Tuning a minibinder against a Synergistales ATPase

The target is an ATPase from Synergistales, possibly a single domain of it.

Target sequence: MKNTEQERVLVAGREYFIDLWALCGFEPFLCEKPEDLYEAMRAGFDEDVALVLIEEQWYEGLPELLKRRIDVSAKPSWIVFPSLKPFRE

Starting binder sequence: MSKKEEEERLGRILDRIFEEGMKELIKKLREELDIDSPEDQRFIKEFKEYPEDLFRRLREYLKEKYSQ

Co-folded model of the target and the binder:
Amino acid sequence: MKNTEQERVLVAGREYFIDLWALCGFEPFLCEKPEDLYEAMRAGFDEDVALVLIEEQWYEGLPELLKRRIDVSAKPSWIVFPSLKPFRE
Amino acid sequence: MSKKEEEERLGRILDRIFEEGMKELIKKLREELDIDSPEDQRFIKEFKEYPEDLFRRLREYLKEKYSQ
């Protein structure tokens, strides 16, 4: 029998943010810009999404209404994570 | 459900995903490197420290979100 109750964690942000977390094993959310998050939130995330990790720079650019929804959301839960040490030589 | 219980639940999910992801990363590195080479063994050890530090910081943010 297979266990099908595996919950997911999504990552949203700029390419560098997503790539680093994907290296850690986390699932990128296919989202080219912050406005695409708005559409996903209106449609509702799949029930097996437990957490969304969002880059702070993207979060700060969202409309206040969406920020409030993120702040109070429990299903999924959200973590606003700072931009990583983004050094380009 | 209490905030503490929710933090613990999310933590277990995060830990599982990270552990599985690091296993896959290390597996791929070993397929491309010579396992008998001290230089390659050192590289693998040092390379994995960056994701581990990043994940530790993520767990700290989760803890702070669910603290009183």
């Amino acid at each position: 029998m297979k266990n099908t109750e595996q919950e997911r964690v999504l990552v949203a942000g700029r390419e560098y943010f997503i790539d680093l977390w994907a290296l850690c094993g986390f699932e990128p959310f296919l989202c080219e810009k912050p406005e695409d998050l708005y559409e996903a939130m209106r449609a509702g995330f799949d029930e097996d999404v437990a957490l969304v990790l969002i880059e702070e720079q993207w979060y700060e650019g969202l409309p206040e209404l969406l920020k409030r929804r993120i702040d109070v959301s429990a299903k999924p839960s959200w973590i606003v994570f700072p931009s990583l040490k983004p050094f380009r030589e | 459900m209490s905030k503490k219980e929710e933090e613990e639940r999310l933590g277990r999910i995060l830990d599982r995903i990270f552990e599985e992801g690091m296993k896959e990363l290390i597996k791929k590195l070993r397929e491309e490197l010579d396992i008998d080479s001290p230089e390659d063994q050192r590289f693998i050890k040092e390379f994995k420290e960056y994701p581990e530090d990043l994940f530790r910081r993520l767990r700290e943010y989760l803890k702070e979100k669910y603290s009183q």

All structures and effects described here are computed predictions, and none has been confirmed by experiment.

1. The starting binder is our template, the best design so far. Tyr50Trp enlarges a ring in its second helix that rests against target Leu20. Predicted affinity is lower. Trp50 still meets Leu20, while binder Phe18 loses target Phe26 and binder Leu58 trades target Leu53 for Phe26, suggesting that the larger ring disturbs packing elsewhere.

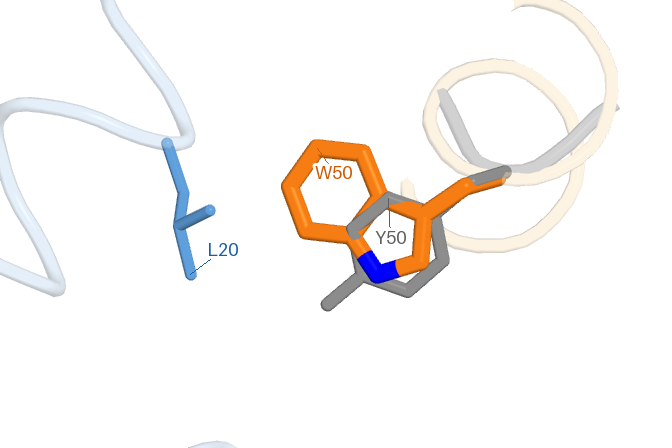
Tyr50Trp beside target Leu20, with the old side chain gray, the new one orange and the target blue. In every panel, a dashed line is a polar contact in that particular model; some don't hold up in repeat predictions, and the text doesn't count them.

2. Leu58Tyr replaces a second-helix leucine nestled among target Trp21, Leu53, Ile79 and Phe81. Predicted affinity is far lower, and no reliable binding arrangement emerges. This hydrophobic pocket probably cannot accommodate a longer, rigid side chain with a polar tip.

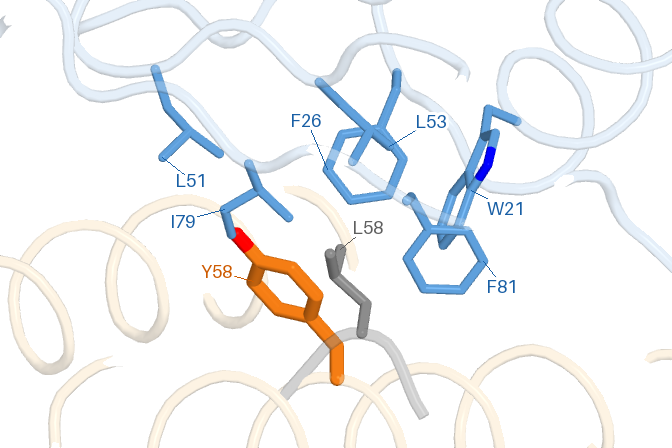
Leu58Tyr overlaid on the template's pose, among target Trp21, Leu53, Ile79 and Phe81.

3. Tyr50Phe + Phe55Trp + Leu58Ile alters the second helix where it meets target Leu20, Phe26 and the Trp21 pocket, respectively. The result is much lower predicted affinity, with the binder's placement uncertain. Each change preserves hydrophobicity, so shape may be at fault, but none can be singled out.

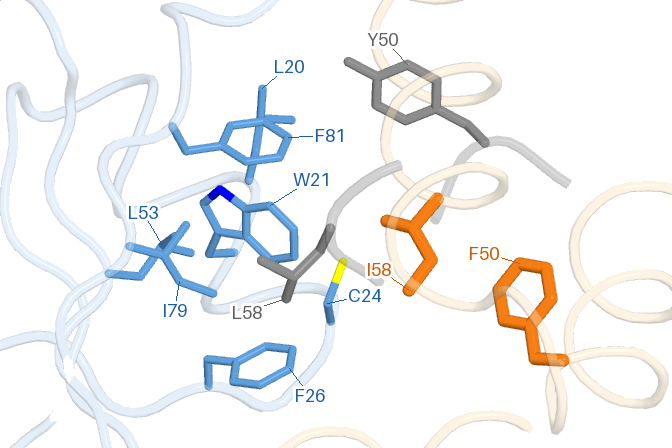
Leu58Ile and Tyr50Phe superimposed on the template's pose, near target Leu20, Trp21 and Phe81.

4. In Glu6Phe + Leu25Ile + Arg57Ile, first-helix Glu6 has no lasting partner, Leu25 touches target Leu23, and second-helix Arg57 lies against target Phe81. Computed affinity is far lower. With no dependable pose, contacts cannot explain the loss.

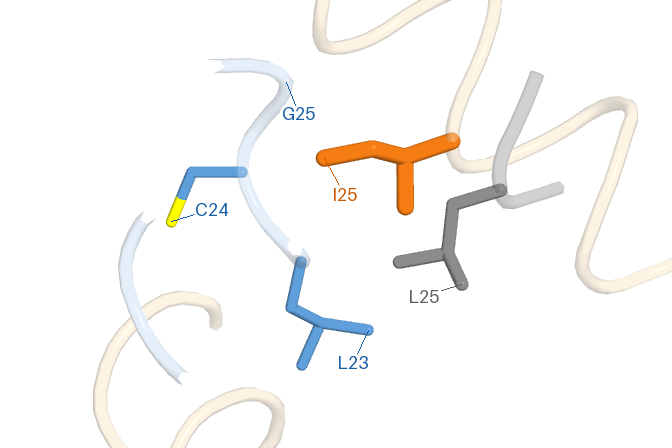
Leu25Ile placed on the template's pose, beside target Leu23, Cys24 and Gly25.

5. Tyr66Phe removes a hydroxyl near the binder's C-terminus, where tyrosine hydrogen-bonds to target Ser77. Predicted affinity is essentially unchanged, and the template keeps tyrosine. Phe66 only grazes Ser77, and binder Lys65 also loses its bond to that serine. These bonds seem to add little, perhaps because water can replace them.

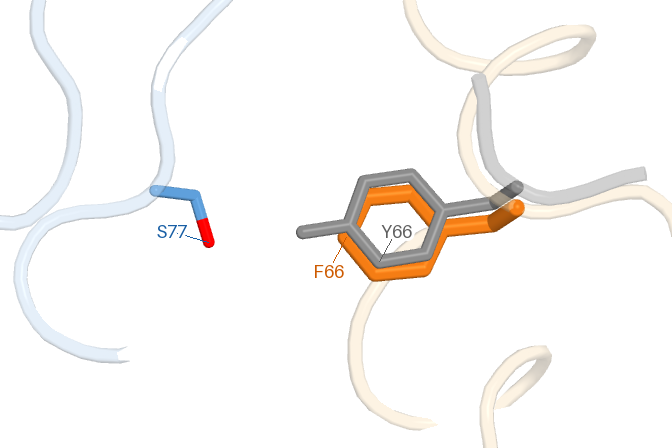
Tyr66Phe next to target Ser77.

6. Leu58Trp puts the largest side chain where leucine contacts target Trp21, Leu53, Ile79 and Phe81. Modelled affinity is much lower, and the binder cannot be placed with confidence. Together with Leu58Tyr, this suggests a pocket too tight for large aromatic rings.

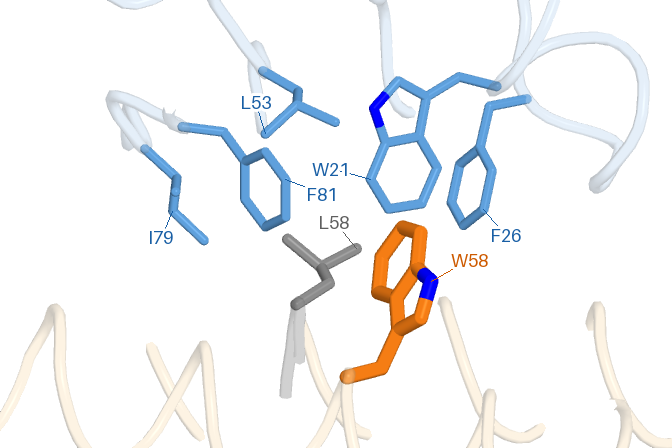
Leu58Trp overlaid on the template's pose, among target Trp21, Phe26, Leu53, Ile79 and Phe81.

7. Arg9Asn + Phe55Met + Tyr66Phe replaces, respectively, a first-helix salt-bridge partner of target Glu7, a ring against target Phe26 and a hydrogen-bond partner of target Ser77. This design has far lower predicted affinity and no trustworthy pose. Since Tyr66Phe alone is neutral, the missing charge or the missing ring is the likelier cause.

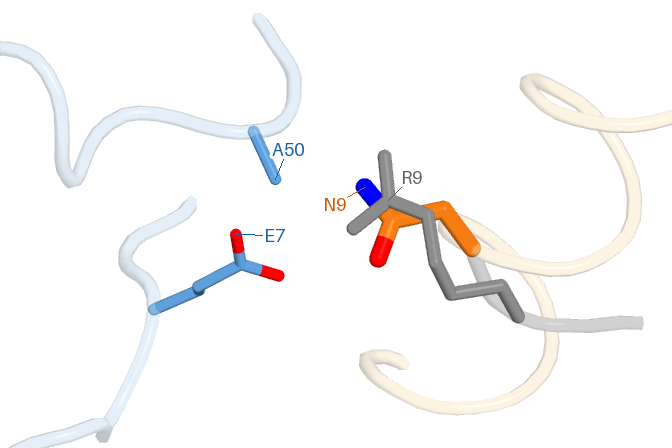
Arg9Asn superimposed on the template's pose, near target Glu7 and Ala50.

8. Glu20Ser removes a charge from a first-helix residue with no persistent target contact. Predicted affinity stays about level, so the template stands. Serine finds no steady partner either, which probably explains the indifference.

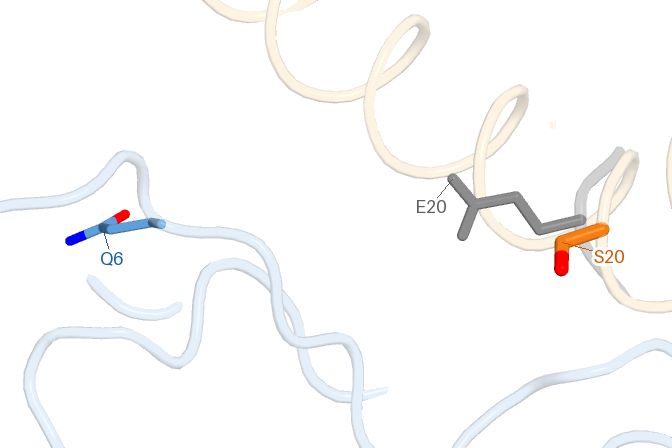
Glu20Ser shown with target Gln6.

9. Phe43Tyr + Phe55Tyr + Tyr61Leu modifies the second helix, where Phe43 lacks a steady contact, Phe55 meets target Phe26, and Tyr61 lies on target Phe81 and Pro82. Predicted affinity is higher, and all three changes enter the template. Tyr43 remains unengaged and Tyr55 keeps target Phe26. Leu61 now sits against target Ile79 and Phe81, and binder Lys65 also reaches Ile79. A closer fit on this hydrophobic strand may explain the gain, though no change is tested alone.

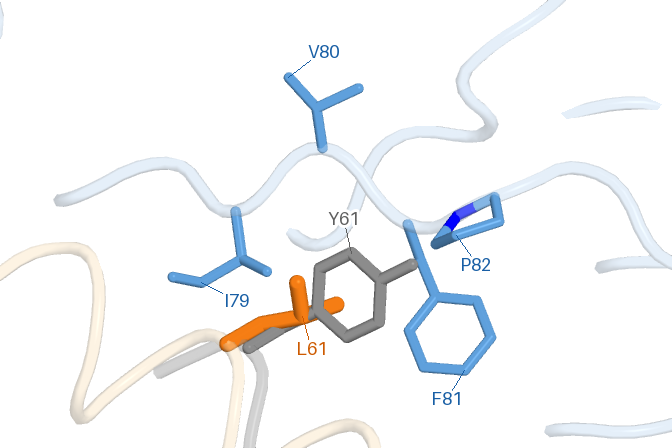
Tyr61Leu beside target Ile79, Val80, Phe81 and Pro82.

10. Consider Arg16Lys + Leu54Arg + Tyr55Leu. First-helix Arg16 hydrogen-bonds to the target backbone at Thr4 and Glu7 and touches Glu5. Second-helix Leu54 contacts target Trp21 and Phe81, and Tyr55 meets target Phe26. Predicted affinity comes out lower. Lys16 holds no steady contact, and Leu55 merely brushes target Trp21 and Phe26. Arg54 bonds to the backbone of target Leu20 and touches Trp21 and Leu84, but leaves Phe81. The new bond apparently cannot repay the lost bonds and packing.

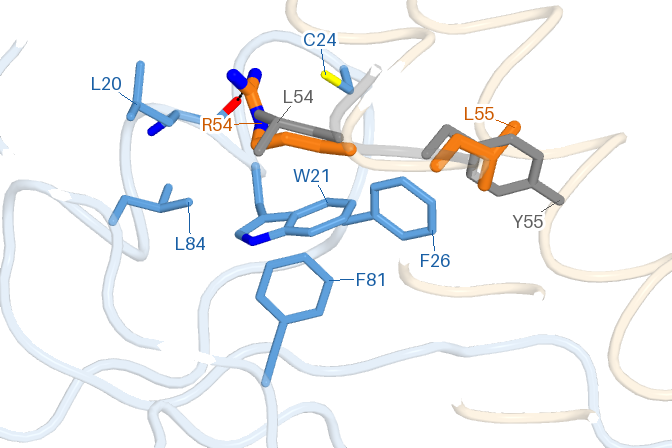
Leu54Arg and Tyr55Leu with target Leu20, Trp21, Phe26, Phe81 and Leu84.

11. Phe18Trp + Tyr55Met + Tyr66His exchanges three aromatics: first-helix Phe18 against target Cys24 and Phe26, Tyr55 against the same Phe26, and Tyr66 bonded to target Ser77. Computed affinity is far lower. Trp18 and Met55 contact only target Cys24, and His66 scarcely reaches Ser77. Amid other shifts, binder Ile17 also loses Phe26, while binder Leu10 and Leu14 lose target Leu51 and Val9. Unravelling of the cluster around target Phe26 is a plausible cause.

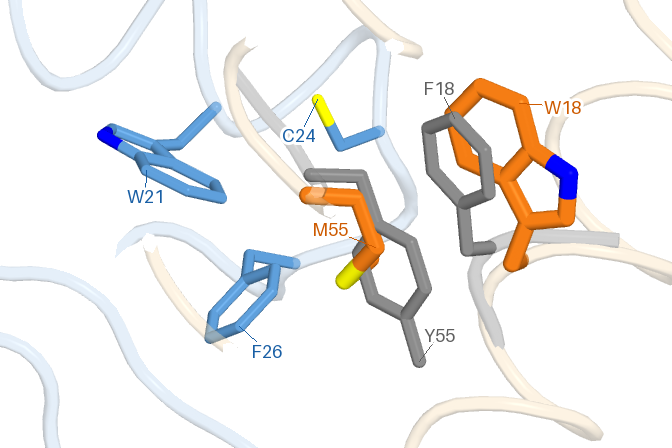
Tyr55Met and Phe18Trp around target Trp21, Cys24 and Phe26.

12. Pro51Leu replaces a second-helix proline that touches target Cys24. The design shows higher predicted affinity and becomes the template. Binder Leu51 keeps Cys24 and adds target Leu20. Binder Ile17 gains target Gly25, while binder Tyr43 and Glu46 gain target Phe87. Leucine probably covers the target helix more fully, and removing proline's backbone constraint may help neighboring residues reach the Phe87 loop.

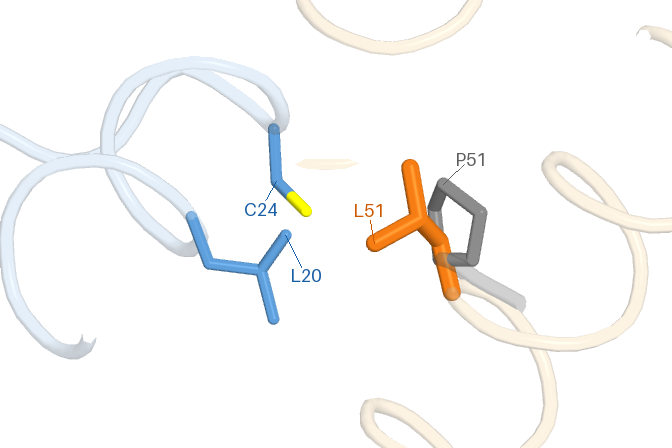
Pro51Leu beside target Leu20 and Cys24.

13. In Leu14Tyr + Tyr50Asn + Leu54Val, first-helix Leu14 starts against target Val9 and Phe26. Tyr50 touches target Leu20, Pro86 and Phe87 and bonds to the Lys85 backbone, while Leu54 contacts target Leu20, Trp21, Phe81 and Leu84. Predicted affinity is much lower, with no credible pose. Crowding at position 14 or gaps at 50 and 54 could be responsible.

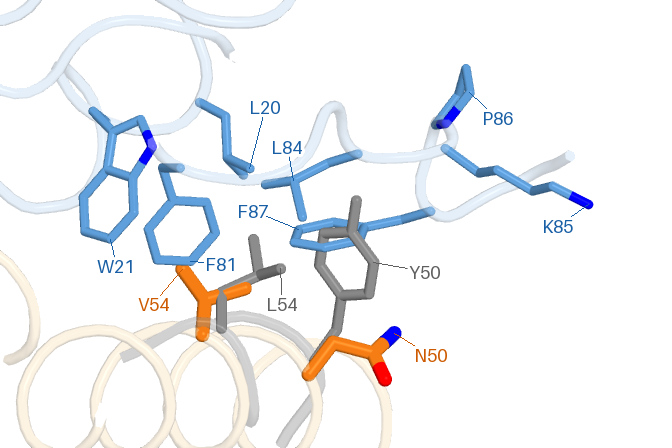
Leu54Val and Tyr50Asn placed on the template's pose, near target Leu20, Trp21, Leu84 and Phe87.

14. Now take Arg16Tyr + Phe47Gln + Lys65Glu. Arg16 bonds to the backbone of target Thr4 and touches Glu5, and second-helix Phe47 contacts target Leu20, Leu23 and Phe87. Lys65 bonds to target Ser77 and the Trp78 backbone while lying on Ile79. Modelled affinity is far lower. Tyr16 retains only target Glu5, Gln47 skims target Leu23, and Glu65 disengages. Binder Tyr43 and Glu46 lose target Phe87, and Glu46 loses its salt bridge to target Arg88. Polar glutamine may release that loop, although all three changes remove contacts.

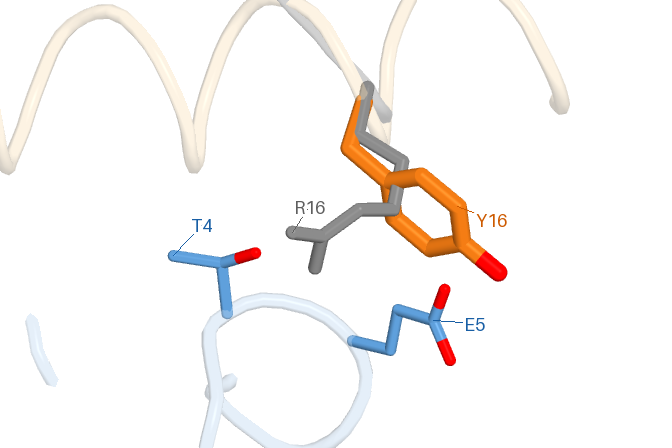
Arg16Tyr next to target Thr4 and Glu5.

15. Ile13Leu moves the branch point of a first-helix side chain touching target Thr4 and Glu7. There is no appreciable difference in predicted affinity, and isoleucine stays. Leu13 keeps target Glu7 and swaps Thr4 for Val9, apparently an even trade.

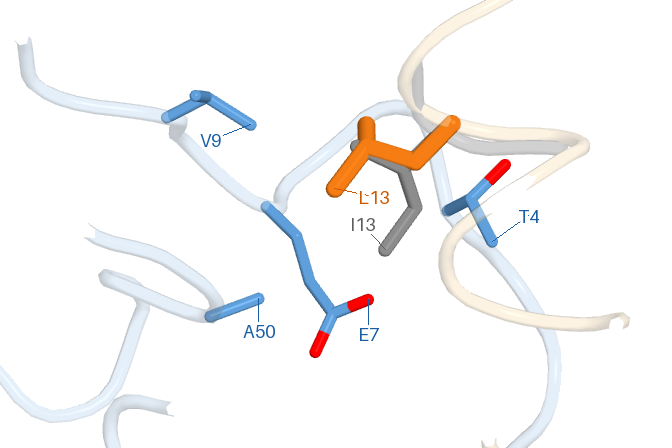
Ile13Leu among target Thr4, Glu7, Val9 and Ala50.

16. Arg16His + Ile17Tyr + Gly21Trp reshapes the first helix. Arg16 engages target Thr4 and Glu5, Ile17 contacts target Val9, Gly25 and Phe26, and Gly21 just brushes target Leu23 through Gly25. Predicted affinity is lower. Tyr17 keeps its position's contacts and bonds to the backbone of target Glu7. Trp21 rests on target Leu23 and Cys24 and bonds to the Leu23 backbone. However, His16 only grazes target Gln6, binder Phe18 loses target Phe26, and binder Leu25 and Phe47 lose target Leu23. The added bulk may displace established packing, compounding the loss of arginine.

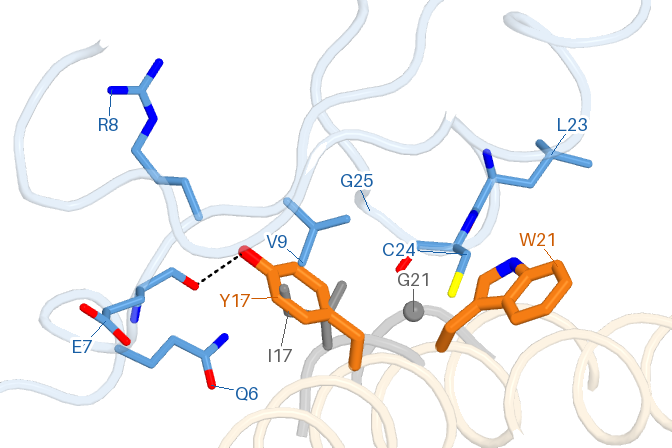
Ile17Tyr and Gly21Trp with target Glu7, Val9, Leu23, Cys24 and Gly25.

The best overall is design 12, which carries Phe43Tyr + Pro51Leu + Phe55Tyr + Tyr61Leu. Its predicted affinity is far higher than the starting binder's, and its interface is modelled with confidence.

Final binder sequence: MSKKEEEERLGRILDRIFEEGMKELIKKLREELDIDSPEDQRYIKEFKEYLEDLYRRLRELLKEKYSQ

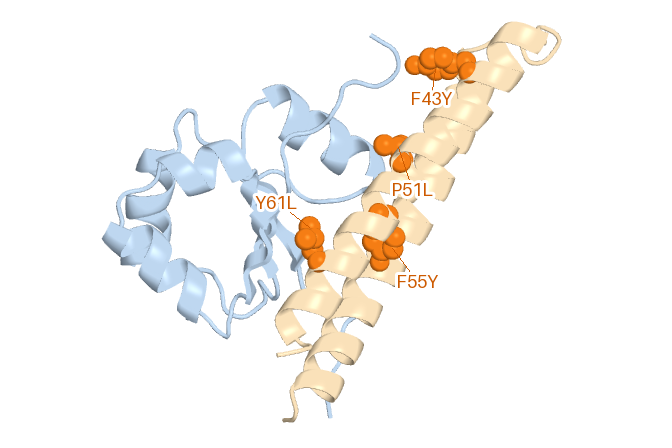
The final complex, with the target pale blue, the binder pale orange and the side chains that differ from the start as orange spheres.

The predictions favor two helices presenting a closely fitted hydrophobic face. Leucine suits binder positions 51, 54, 58 and 61, which together cover the target's helical Leu20, Trp21 and Cys24 and its strand residues Leu53, Ile79 and Phe81. Target Phe26 is best surrounded by binder Leu14, Ile17, Phe18 and a tyrosine or phenylalanine at 55. Binder Phe47 and Tyr50 supply rings that link target Leu20 to the Phe87 loop.

At the edges, the favored design keeps binder Arg9 and Glu46 for salt bridges to target Glu7 and Arg88, and binder Arg16 and Lys65 for bonds to the target backbone, although their individual contributions are untested. Binder positions 13, 20 and 66 tolerate the modest changes tried. The predictions argue against large aromatics at 58 and tryptophan at 50. More tentatively, because the evidence comes from combined changes, they disfavor polar replacements within the hydrophobic face and extra bulk along the first helix, even when these bring new hydrogen bonds.